Editing an antibody against holo-[acyl-carrier-protein] synthase

A tryptophan on a helix, with its broad indole ring, was the most distinctive residue of this site on holo-[acyl-carrier-protein] synthase. Nearby lay a methionine-bearing loop and several charged side chains, most of them basic.

Target sequence: MILGIGTDLANIDRMEKTLARFGERFRNRVFTPLEQAKAERRADVAGTYAKRWAAKEACSKALGTGLRMGIAWKDMSVANLETGQPVMRLTGWAAERLASMTPPGHEAVVHVSLTDDHPWAQAFVVIEARPRAAPPA

Starting antibody Fv: VH: QVQLVQSGAEVKKPGSSVKVSCKASGYTFTNYLISWVRQAPGQGLEWMGRILPENGLTNYAQKFQGRVTITADKSTSTAYMELSSLRSEDTAVYYCARLLQEEGSGNALDYWGQGTTVTVSS VL: QSVLTQPPSASGTPGQRVTISCSGSSSNIGDRGVNWYQQLPGTAPKLLIYDDDERPRGVPDRFSGSKSGTSASLAISGLQSEDEADYYCAAVDSSLVAIVFGGGIKLTVL

Structure prediction before any mutation:
């Protein structure tokens, strides 16, 4: 079953200006070390940060809290599978919120899709609950 | 103006429970998390847990898990903290405090109640 | 023992600048914003600084915060006798999923 959905748009040119103006303080406040390492290796640094920003905003909307409920930007991290597929990893109070909205006997899966068409980066997040698999024997 | 007013001092025996109230005014009660923090005599601050009044969602510090219950009554704009199985070590001033509402940041406690002294003695 | 480490006391004279330190780890100060609280004797704590260096409305600009790595500092310039209080640093710890405080530092104004 679907527990929540969220989407967001981020302006890549605005992200580039923000990164230039506020530098490391902004990056360290919003992005995990994993996300920063990924963005800094890409040709389009600002676009990669903008996608991660949009993903965090979309995830907070899918959680139904926005960023208002003690949920920090760094509690929601974008990582990539070996295939390049983006995934959302939740920690801290974002993980606690996700657990609270997940029905008994279920596990939550947080799906994220990212795209860009300059100057826009977009994220779409779907949170689903799946019946928990029986423990391995 | 934002104000948190707590119930009065309590004297309790070991093994009993205490329930402290925290009445909020001057803001939209359901929009802000309320935390409970205690301070033993001559000691520092210790976070106990928090509640989102909108839906009753709580988180408790591991130390208090199983002994603390935090609740909220939206109709009276009042949060409550109940601590059970009291011991002498629970003698402290208990504060409620509101979490600052700011995007991506929500861990600062911007307004505090006056504190409620709870004394546990036989 | 407190999760965040502060010296137990500090002192200064009126008009001086005093710096109060706070040490943590990568799971708290290194990863989350640091908040500072002032507690005058017999009163509730008051928020002085949030998110490393932001001042709430009504807090004088002689109070300032900074952070480097896993350490944070509160600076008080133009020290006044009414600044004599206990000062606490705080942050979320992502491993404990809790707000953690320093042990507090008693500032004496001589």
């Amino acid at each position: 079953m679907i527990l929540g959905i969220g989407t967001d748009l981020a302006n890549i040119d605005r992200m580039e200006k923000t990164l230039a103006r506020f530098g490391e303080r902004f990056r360290n406040r919003v992005f995990t070390p994993l996300e920063q390492a990924k963005a800094e290796r890409r040709a389009d640094v600002a676009g990669t940060y903008a996608k991660r920003w949009a993903a965090k905003e979309a995830c907070s909307k899918a959680l139904g809290t926005g960023l208002r409920m003690g949920i920090a930007w760094k509690d929601m991290s974008v990582a990539n599978l070996e295939t390049g597929q983006p995934v959302m990893r939740l920690t801290g109070w974002a993980a606690e919120r996700l657990a609270s909205m997940t029905p008994p006997g279920h596990e939550a899966v947080v799906h994220v899709s990212l795209t860009d068409d300059h100057p826009w980066a977009q994220a779409f997040v779907v949170i689903e609950a799946r019946p928990r698999a029986a423990p391995p024997a | 103006q934002v104000q948190l007013v707590q119930s009065g001092a309590e004297v309790k025996k070991p093994g009993s429970s205490v329930k402290v109230s925290c009445k909020a005014s001057g803001y939209t009660f359901t929009n802000y998390l309320i935390s409970w923090v205690r301070q033993a005599p001559g000691q520092g601050l210790e976070w106990m847990g928090r509640i989102l009044p909108e839906n009753g969602l709580t988180n408790y510090a591991q130390k208090f898990q199983g002994r603390v219950t935090i609740t909220a009554d939206k109709s009276t704009s009042t949060a409550y903290m109940e601590l059970s199985s009291l011991r002498s070590e629970d003698t402290a001033v208990y504060y409620c405090a509101r979490l600052l509402q700011e995007e991506g940041s929500g861990n600062a406690l911007d307004y505090w109640g006056q504190g409620t002294t709870v004394t546990v003695s036989s | 023992q407190s999760v965040l480490t502060q010296p137990p006391s500090a002192s200064g004279t009126p008009g001086q600048r005093v710096t109060i330190s706070c040490s943590g780890s990568s799971s708290n100060i290194g990863d989350r914003g640091v908040n500072w609280y002032q507690q005058l004797p017999g009163t509730a704590p008051k928020l002085l600084i949030y998110d490393d260096d932001e001042r709430p409305r009504g807090v004088p600009d002689r109070f300032s915060g900074s952070k480097s790595g896993t350490s944070a500092s509160l600076a008080i310039s133009g020290l006044q006798s009414e600044d004599e209080a206990d000062y606490y640093c705080a942050a979320v710890d992502s491993s404990l999923v809790a707000i953690v405080f320093g042990g507090g530092i008693k500032l004496t104004v001589l």

All structures were predicted, and each outcome came from comparing modelled interfaces, not from measurement. Binder residues are marked HC (heavy chain) or LC (light chain) and numbered sequentially along each chain; unmarked residues belong to the target.

In the starting model, HC Trp47, HC Arg50 and LC Val97 lay against the target's Trp93, while HC Leu33 and HC Leu52 met Met69. Light-chain aspartates paired with Arg25, Arg29 and Lys74.

With LC D31L, the binder was predicted to grip the target far worse than the starting design. The aspartate, in CDR-L1, had held Lys74 through a salt bridge and a backbone hydrogen bond. Leucine is similar in size but uncharged, and the mutant could not be placed reliably, which suggested that the charge pair helped anchor the light chain.

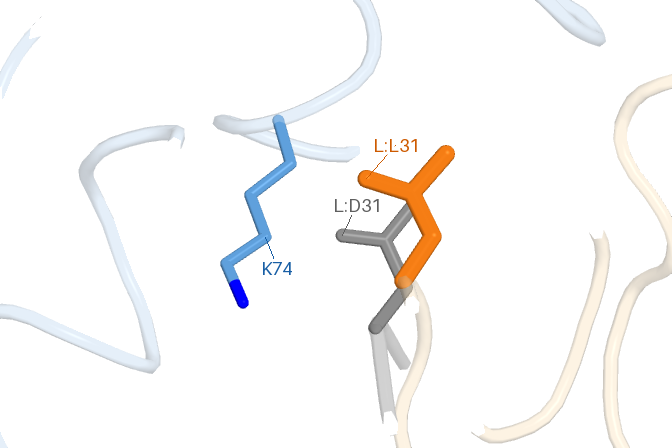
LC D31L beside the target's Lys74, with the old side chain gray, the new one orange and the target residue blue. Only one of the repeated predictions is pictured each time, with dashes for its possible hydrogen bonds; the description keeps to bonds found in a majority of the models.

The complex with the HC N31S/L33F/Q101I mutant was predicted to bind less tightly than the running best. In CDR-H1, HC Asn31 had made a backbone hydrogen bond to Arg68 and HC Leu33 had rested on Met69; HC Gln101 of CDR-H3 had only grazed Arg68. No dependable arrangement emerged. Phenylalanine may have crowded Met69, but the edits could not be judged separately.

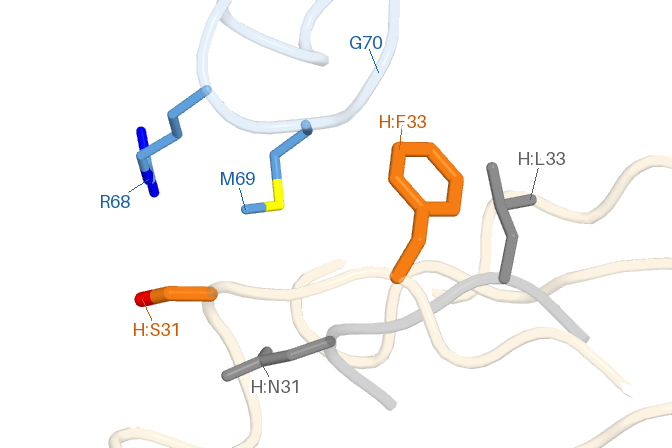
HC L33F and HC N31S near the target's Arg68, Met69 and Gly70.

The form carrying HC L52F/G104A and LC G33D was predicted to grip more tightly and became the running best. In CDR-H2, HC Phe52 covered Arg68 as well as Met69, as suits an aromatic face. LC Asp33 formed a salt bridge with Arg29 where glycine had made no lasting contact, and HC Leu57 settled against Arg97. These gains apparently outweighed losses in CDR-H3, where HC Ala104 merely brushed Trp73, glycine's backbone hydrogen bond to Leu67 was gone, and HC Glu103 also left Leu67.

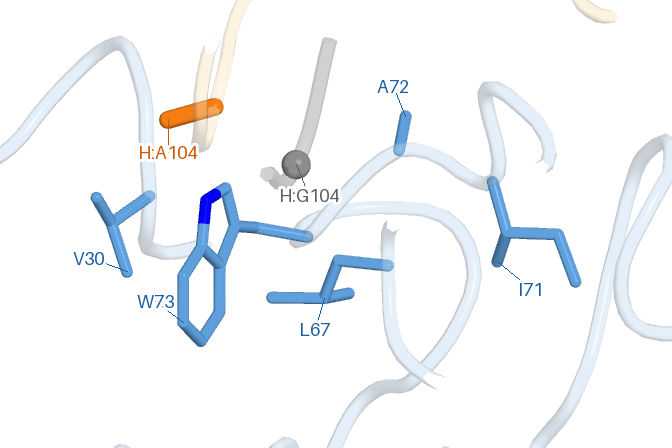
HC G104A among target residues including Leu67, Ile71 and Trp73.

With HC L33Y and LC V97F, the modelled grip was far worse, and no trustworthy pose was found. The leucine had touched Met69, while the valine, in CDR-L3, had fitted against Gly92, Trp93 and Glu96. Either aromatic ring may have been too large for the space it inherited.

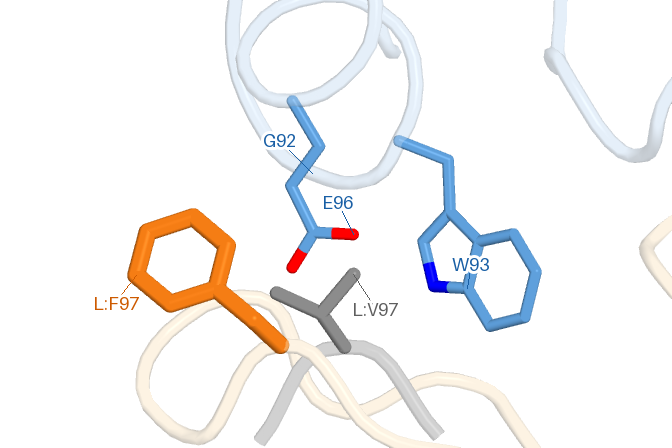
LC V97F beside the target's Gly92, Trp93 and Glu96.

The HC N59F complex was computed to bind less tightly than the running best. This CDR-H2 asparagine had lain against Trp93 and hydrogen-bonded to Glu96. Phenylalanine kept the tryptophan contact but had no donor for the carboxylate, and HC Leu57 lost touch with Arg97. Extra hydrophobic surface seemed a poor exchange for the polar bond.

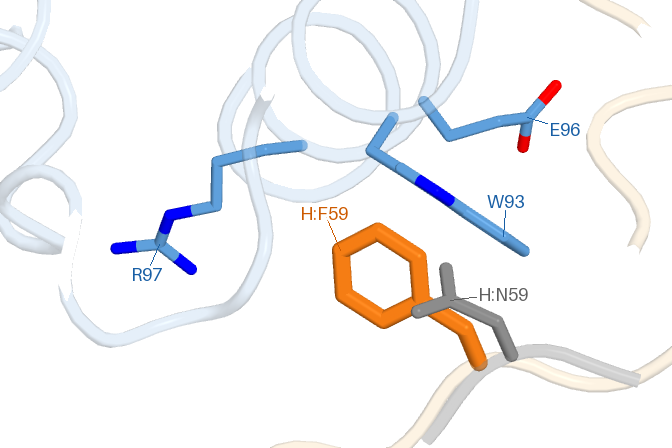
HC N59F with the target's Trp93, Glu96 and Arg97.

The form with HC R50H/N55S and LC D31E was expected to grip less tightly. In CDR-H2, HC His50 touched Met69 and Trp93 but lacked arginine's hydrogen bond to the Met69 backbone, and HC Ser55 gave up a faint Met69 contact. LC Glu31 kept its charge yet scarcely met Lys74, hinting that side-chain length mattered. HC Asn59 also switched its hydrogen bond from Glu96 to the Met69 backbone, so the loss had several possible sources.

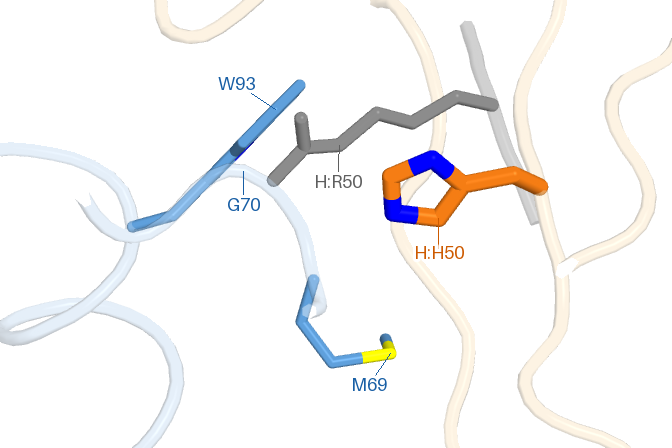
HC R50H near the target's Met69, Gly70 and Trp93.

With HC L57E and LC V97N, the binder was predicted to grip better, and both edits were carried forward. HC Glu57, in CDR-H2, preserved leucine's packing on Met69 and Arg97 while adding a salt bridge to Arg97 and a hydrogen bond to Ser100. LC Asn97 stayed against Gly92 and Trp93 and hydrogen-bonded to their backbone and to Glu96. Each polar side chain found partners that a hydrocarbon could not use, though neither edit was tested alone.

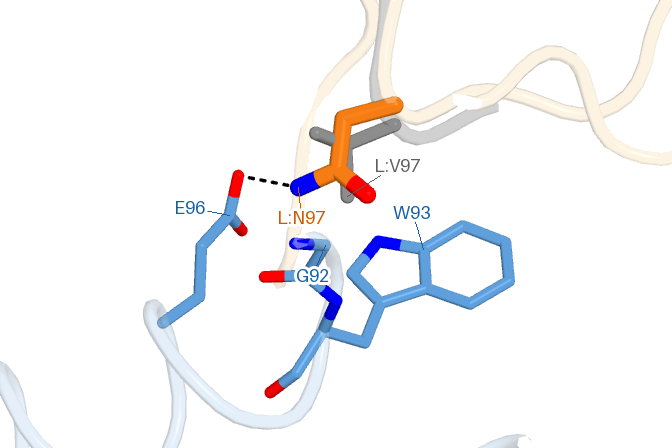
LC V97N beside the target's Gly92, Trp93 and Glu96.

The HC R50L complex was predicted to bind far less tightly than the running best, and its geometry was uncertain. Arginine had linked two parts of the site, lying on Trp93 while donating a hydrogen bond to the Met69 backbone. The shorter, nonpolar leucine presumably could not maintain that link.

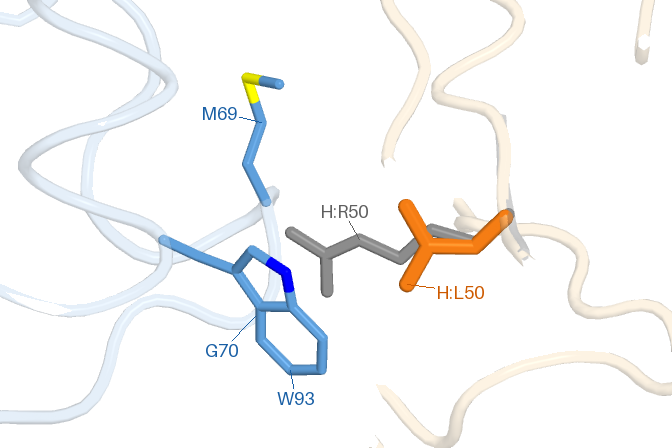
HC R50L, laid onto the earlier design's pose, with the target's Met69, Gly70 and Trp93.

The HC E57R/N59Y form gripped far less tightly in the prediction and took no reliable position. A positive charge replaced the glutamate that had paired with Arg97, and a bulky ring replaced the amide bonded to Glu96. Repulsion and crowding were both plausible, the latter in keeping with the HC N59F result.

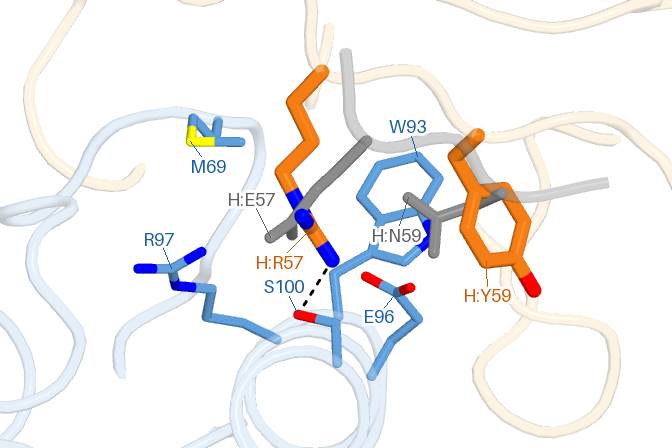
HC E57R/N59Y among the target's Met69, Trp93, Glu96, Arg97 and Ser100.

With HC F52S, the computed grip was far worse. Phenylalanine had spread across Arg68 and Met69, a surface that a small hydroxyl side chain could hardly cover. The mutant gave no credible pose, but this single edit implied that the target's loop needed substantial packing here.

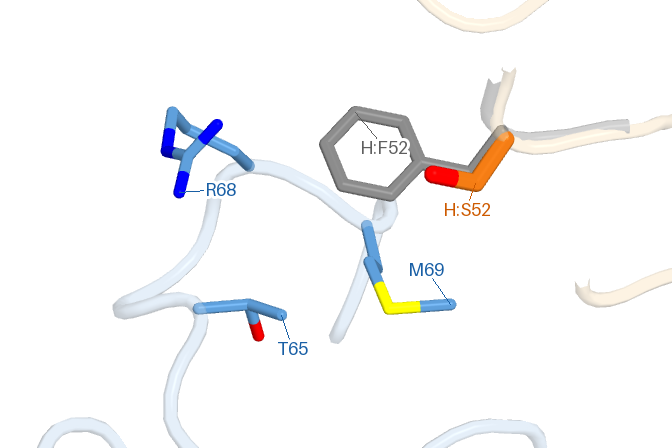
HC F52S, laid onto the earlier design's pose, with the target's Thr65, Arg68 and Met69.

The complex carrying HC N31W and LC D31E was predicted to bind far less tightly than the running best and could not be modelled with confidence. HC Asn31 had only skimmed Arg68, whereas LC Asp31 had paired with Lys74. Tryptophan may have been too bulky, or the longer acid may again have missed the lysine.

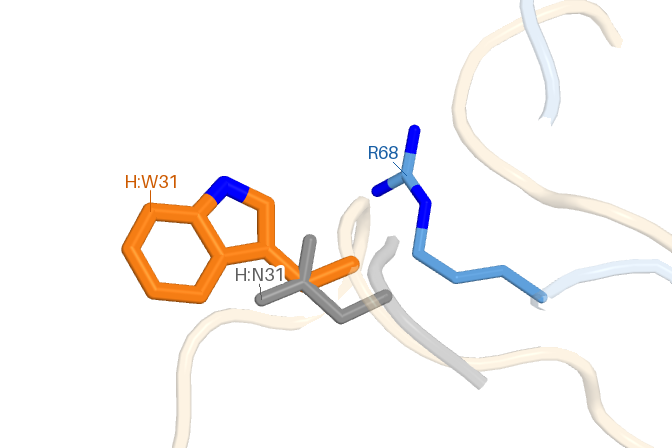
HC N31W beside the target's Arg68.

The LC N97F form was expected to grip far less tightly, with no settled pose. Phenylalanine could not reproduce the amide's hydrogen bonds to Gly92, Trp93 and Glu96. Since the nonpolar valine had been accommodated here earlier, the ring's size probably contributed too.

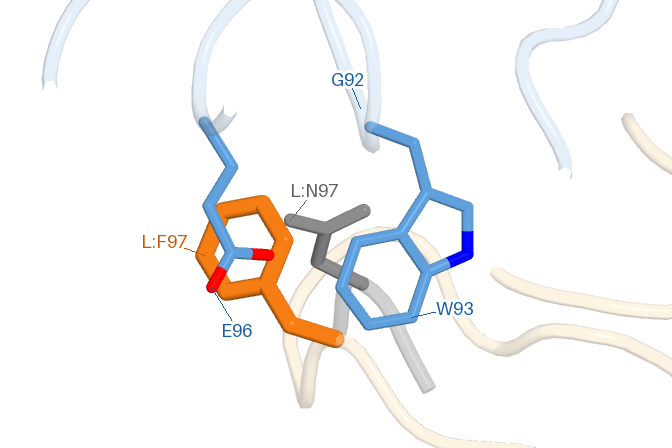
LC N97F with the target's Gly92, Trp93 and Glu96.

With HC R50K and LC N97D, the predicted grip was far worse and the binder's placement unclear. Both edits looked conservative. Lysine, however, lacks the flat guanidinium of the arginine that had spanned Met69 and Trp93, while aspartate replaces a hydrogen-bond donor with a negative charge near Glu96. Either difference could have been responsible.

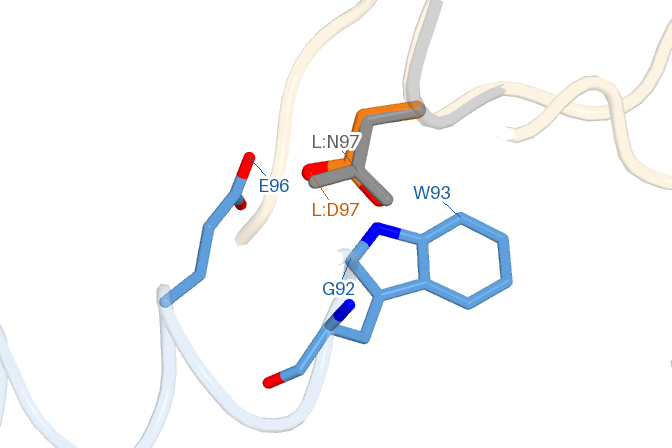
LC N97D, laid onto the earlier design's pose, with the target's Gly92, Trp93 and Glu96.

The HC E57Y complex was predicted to bind more tightly than the running best and replaced it. Tyrosine gave up the Arg97 salt bridge and the Ser100 hydrogen bond, but still lay on Met69 and Arg97 and now bonded to the Arg97 backbone. HC Arg50 also gained packing on Gly70 and a hydrogen bond to its backbone. Negative charge thus appeared dispensable here when a ring with a polar tip took its place.

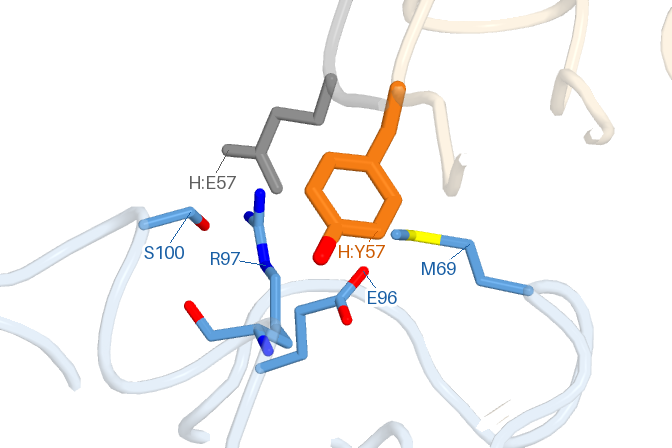
HC E57Y among the target's Met69, Glu96, Arg97 and Ser100.

The LC R32N/D33G form was computed to grip far less tightly. LC Arg32, although close to the like-charged Lys74, had formed a salt bridge with Asp75; asparagine only brushed Ala72. Returning to glycine removed the Arg29 salt bridge, and neighbouring LC Asp31 lost its pairing with Lys74. New CDR-H3 contacts with Arg29, Gly70 and Trp73 evidently did not make up for the loss of the CDR-L1 charge network.

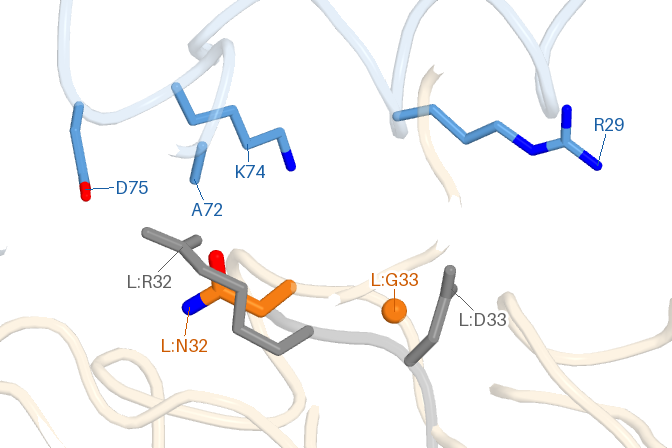
LC R32N/D33G near the target's Arg29, Ala72, Lys74 and Asp75.

With HC N31F/F52M and LC I99T, the modelled grip was far worse, and the binder shifted on the target. HC Met52 lay against Trp93, Arg97 and Ser100, away from the loop that phenylalanine had covered. HC Phe31 and LC Thr99, the latter in CDR-L3, lost their predecessors' marginal contacts with Arg68 and Trp93 respectively. HC Glu54 and HC Asn55 found new polar partners, but HC Arg50 released Met69 and Gly70, which probably cost more.

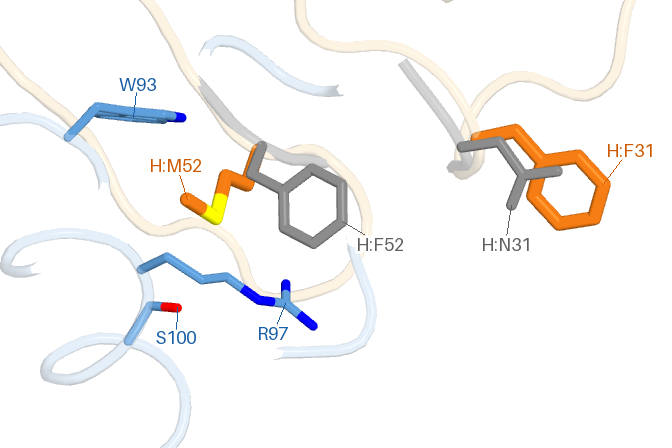
HC N31F/F52M, with the old binder laid onto the new pose, near the target's Trp93, Arg97 and Ser100.

The best design overall carried HC L52F/L57Y/G104A and LC G33D/V97N. It was predicted to bind far better than the start, with a confidently modelled interface.

Final sequence: VH: QVQLVQSGAEVKKPGSSVKVSCKASGYTFTNYLISWVRQAPGQGLEWMGRIFPENGYTNYAQKFQGRVTITADKSTSTAYMELSSLRSEDTAVYYCARLLQEEASGNALDYWGQGTTVTVSS VL: QSVLTQPPSASGTPGQRVTISCSGSSSNIGDRDVNWYQQLPGTAPKLLIYDDDERPRGVPDRFSGSKSGTSASLAISGLQSEDEADYYCAAVDSSLNAIVFGGGIKLTVL

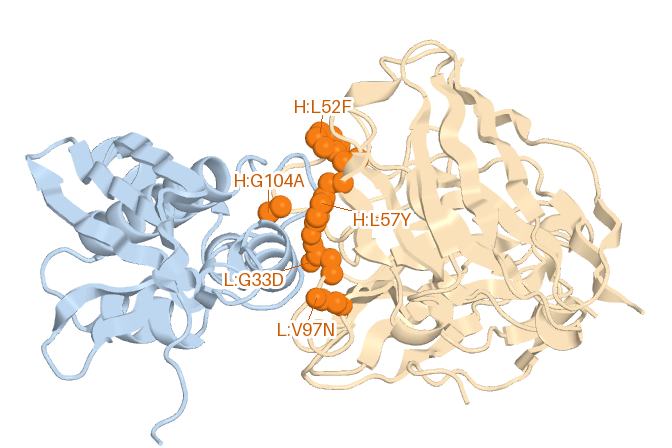
The whole final complex, with the target pale blue, the binder pale orange and side chains that differ from the start as orange spheres.

The predictions favored a binder that surrounded Trp93 while holding the loop from Arg68 to Gly70. Around the tryptophan, the preferred side chains both packed and hydrogen-bonded: arginine at HC 50, reaching the loop backbone, and compact asparagines at HC 59 and LC 97, reaching Glu96. Aromatic rings suited the Met69 side, with phenylalanine at HC 52 and tyrosine at HC 57, alongside the original leucine at HC 33. On the charged flank, the models favored aspartate, arginine and aspartate at LC 31 to 33, matched to Lys74, Asp75 and Arg29.

They disfavored rings at HC 59 or LC 97, a small polar residue at HC 52, replacement of HC Arg50, and removal of the CDR-L1 charges. Rings at HC 31 or HC 33, arginine at HC 57 and glutamate at LC 31 also appeared only in mutants predicted to bind worse, though always together with other edits, so those warnings were less certain.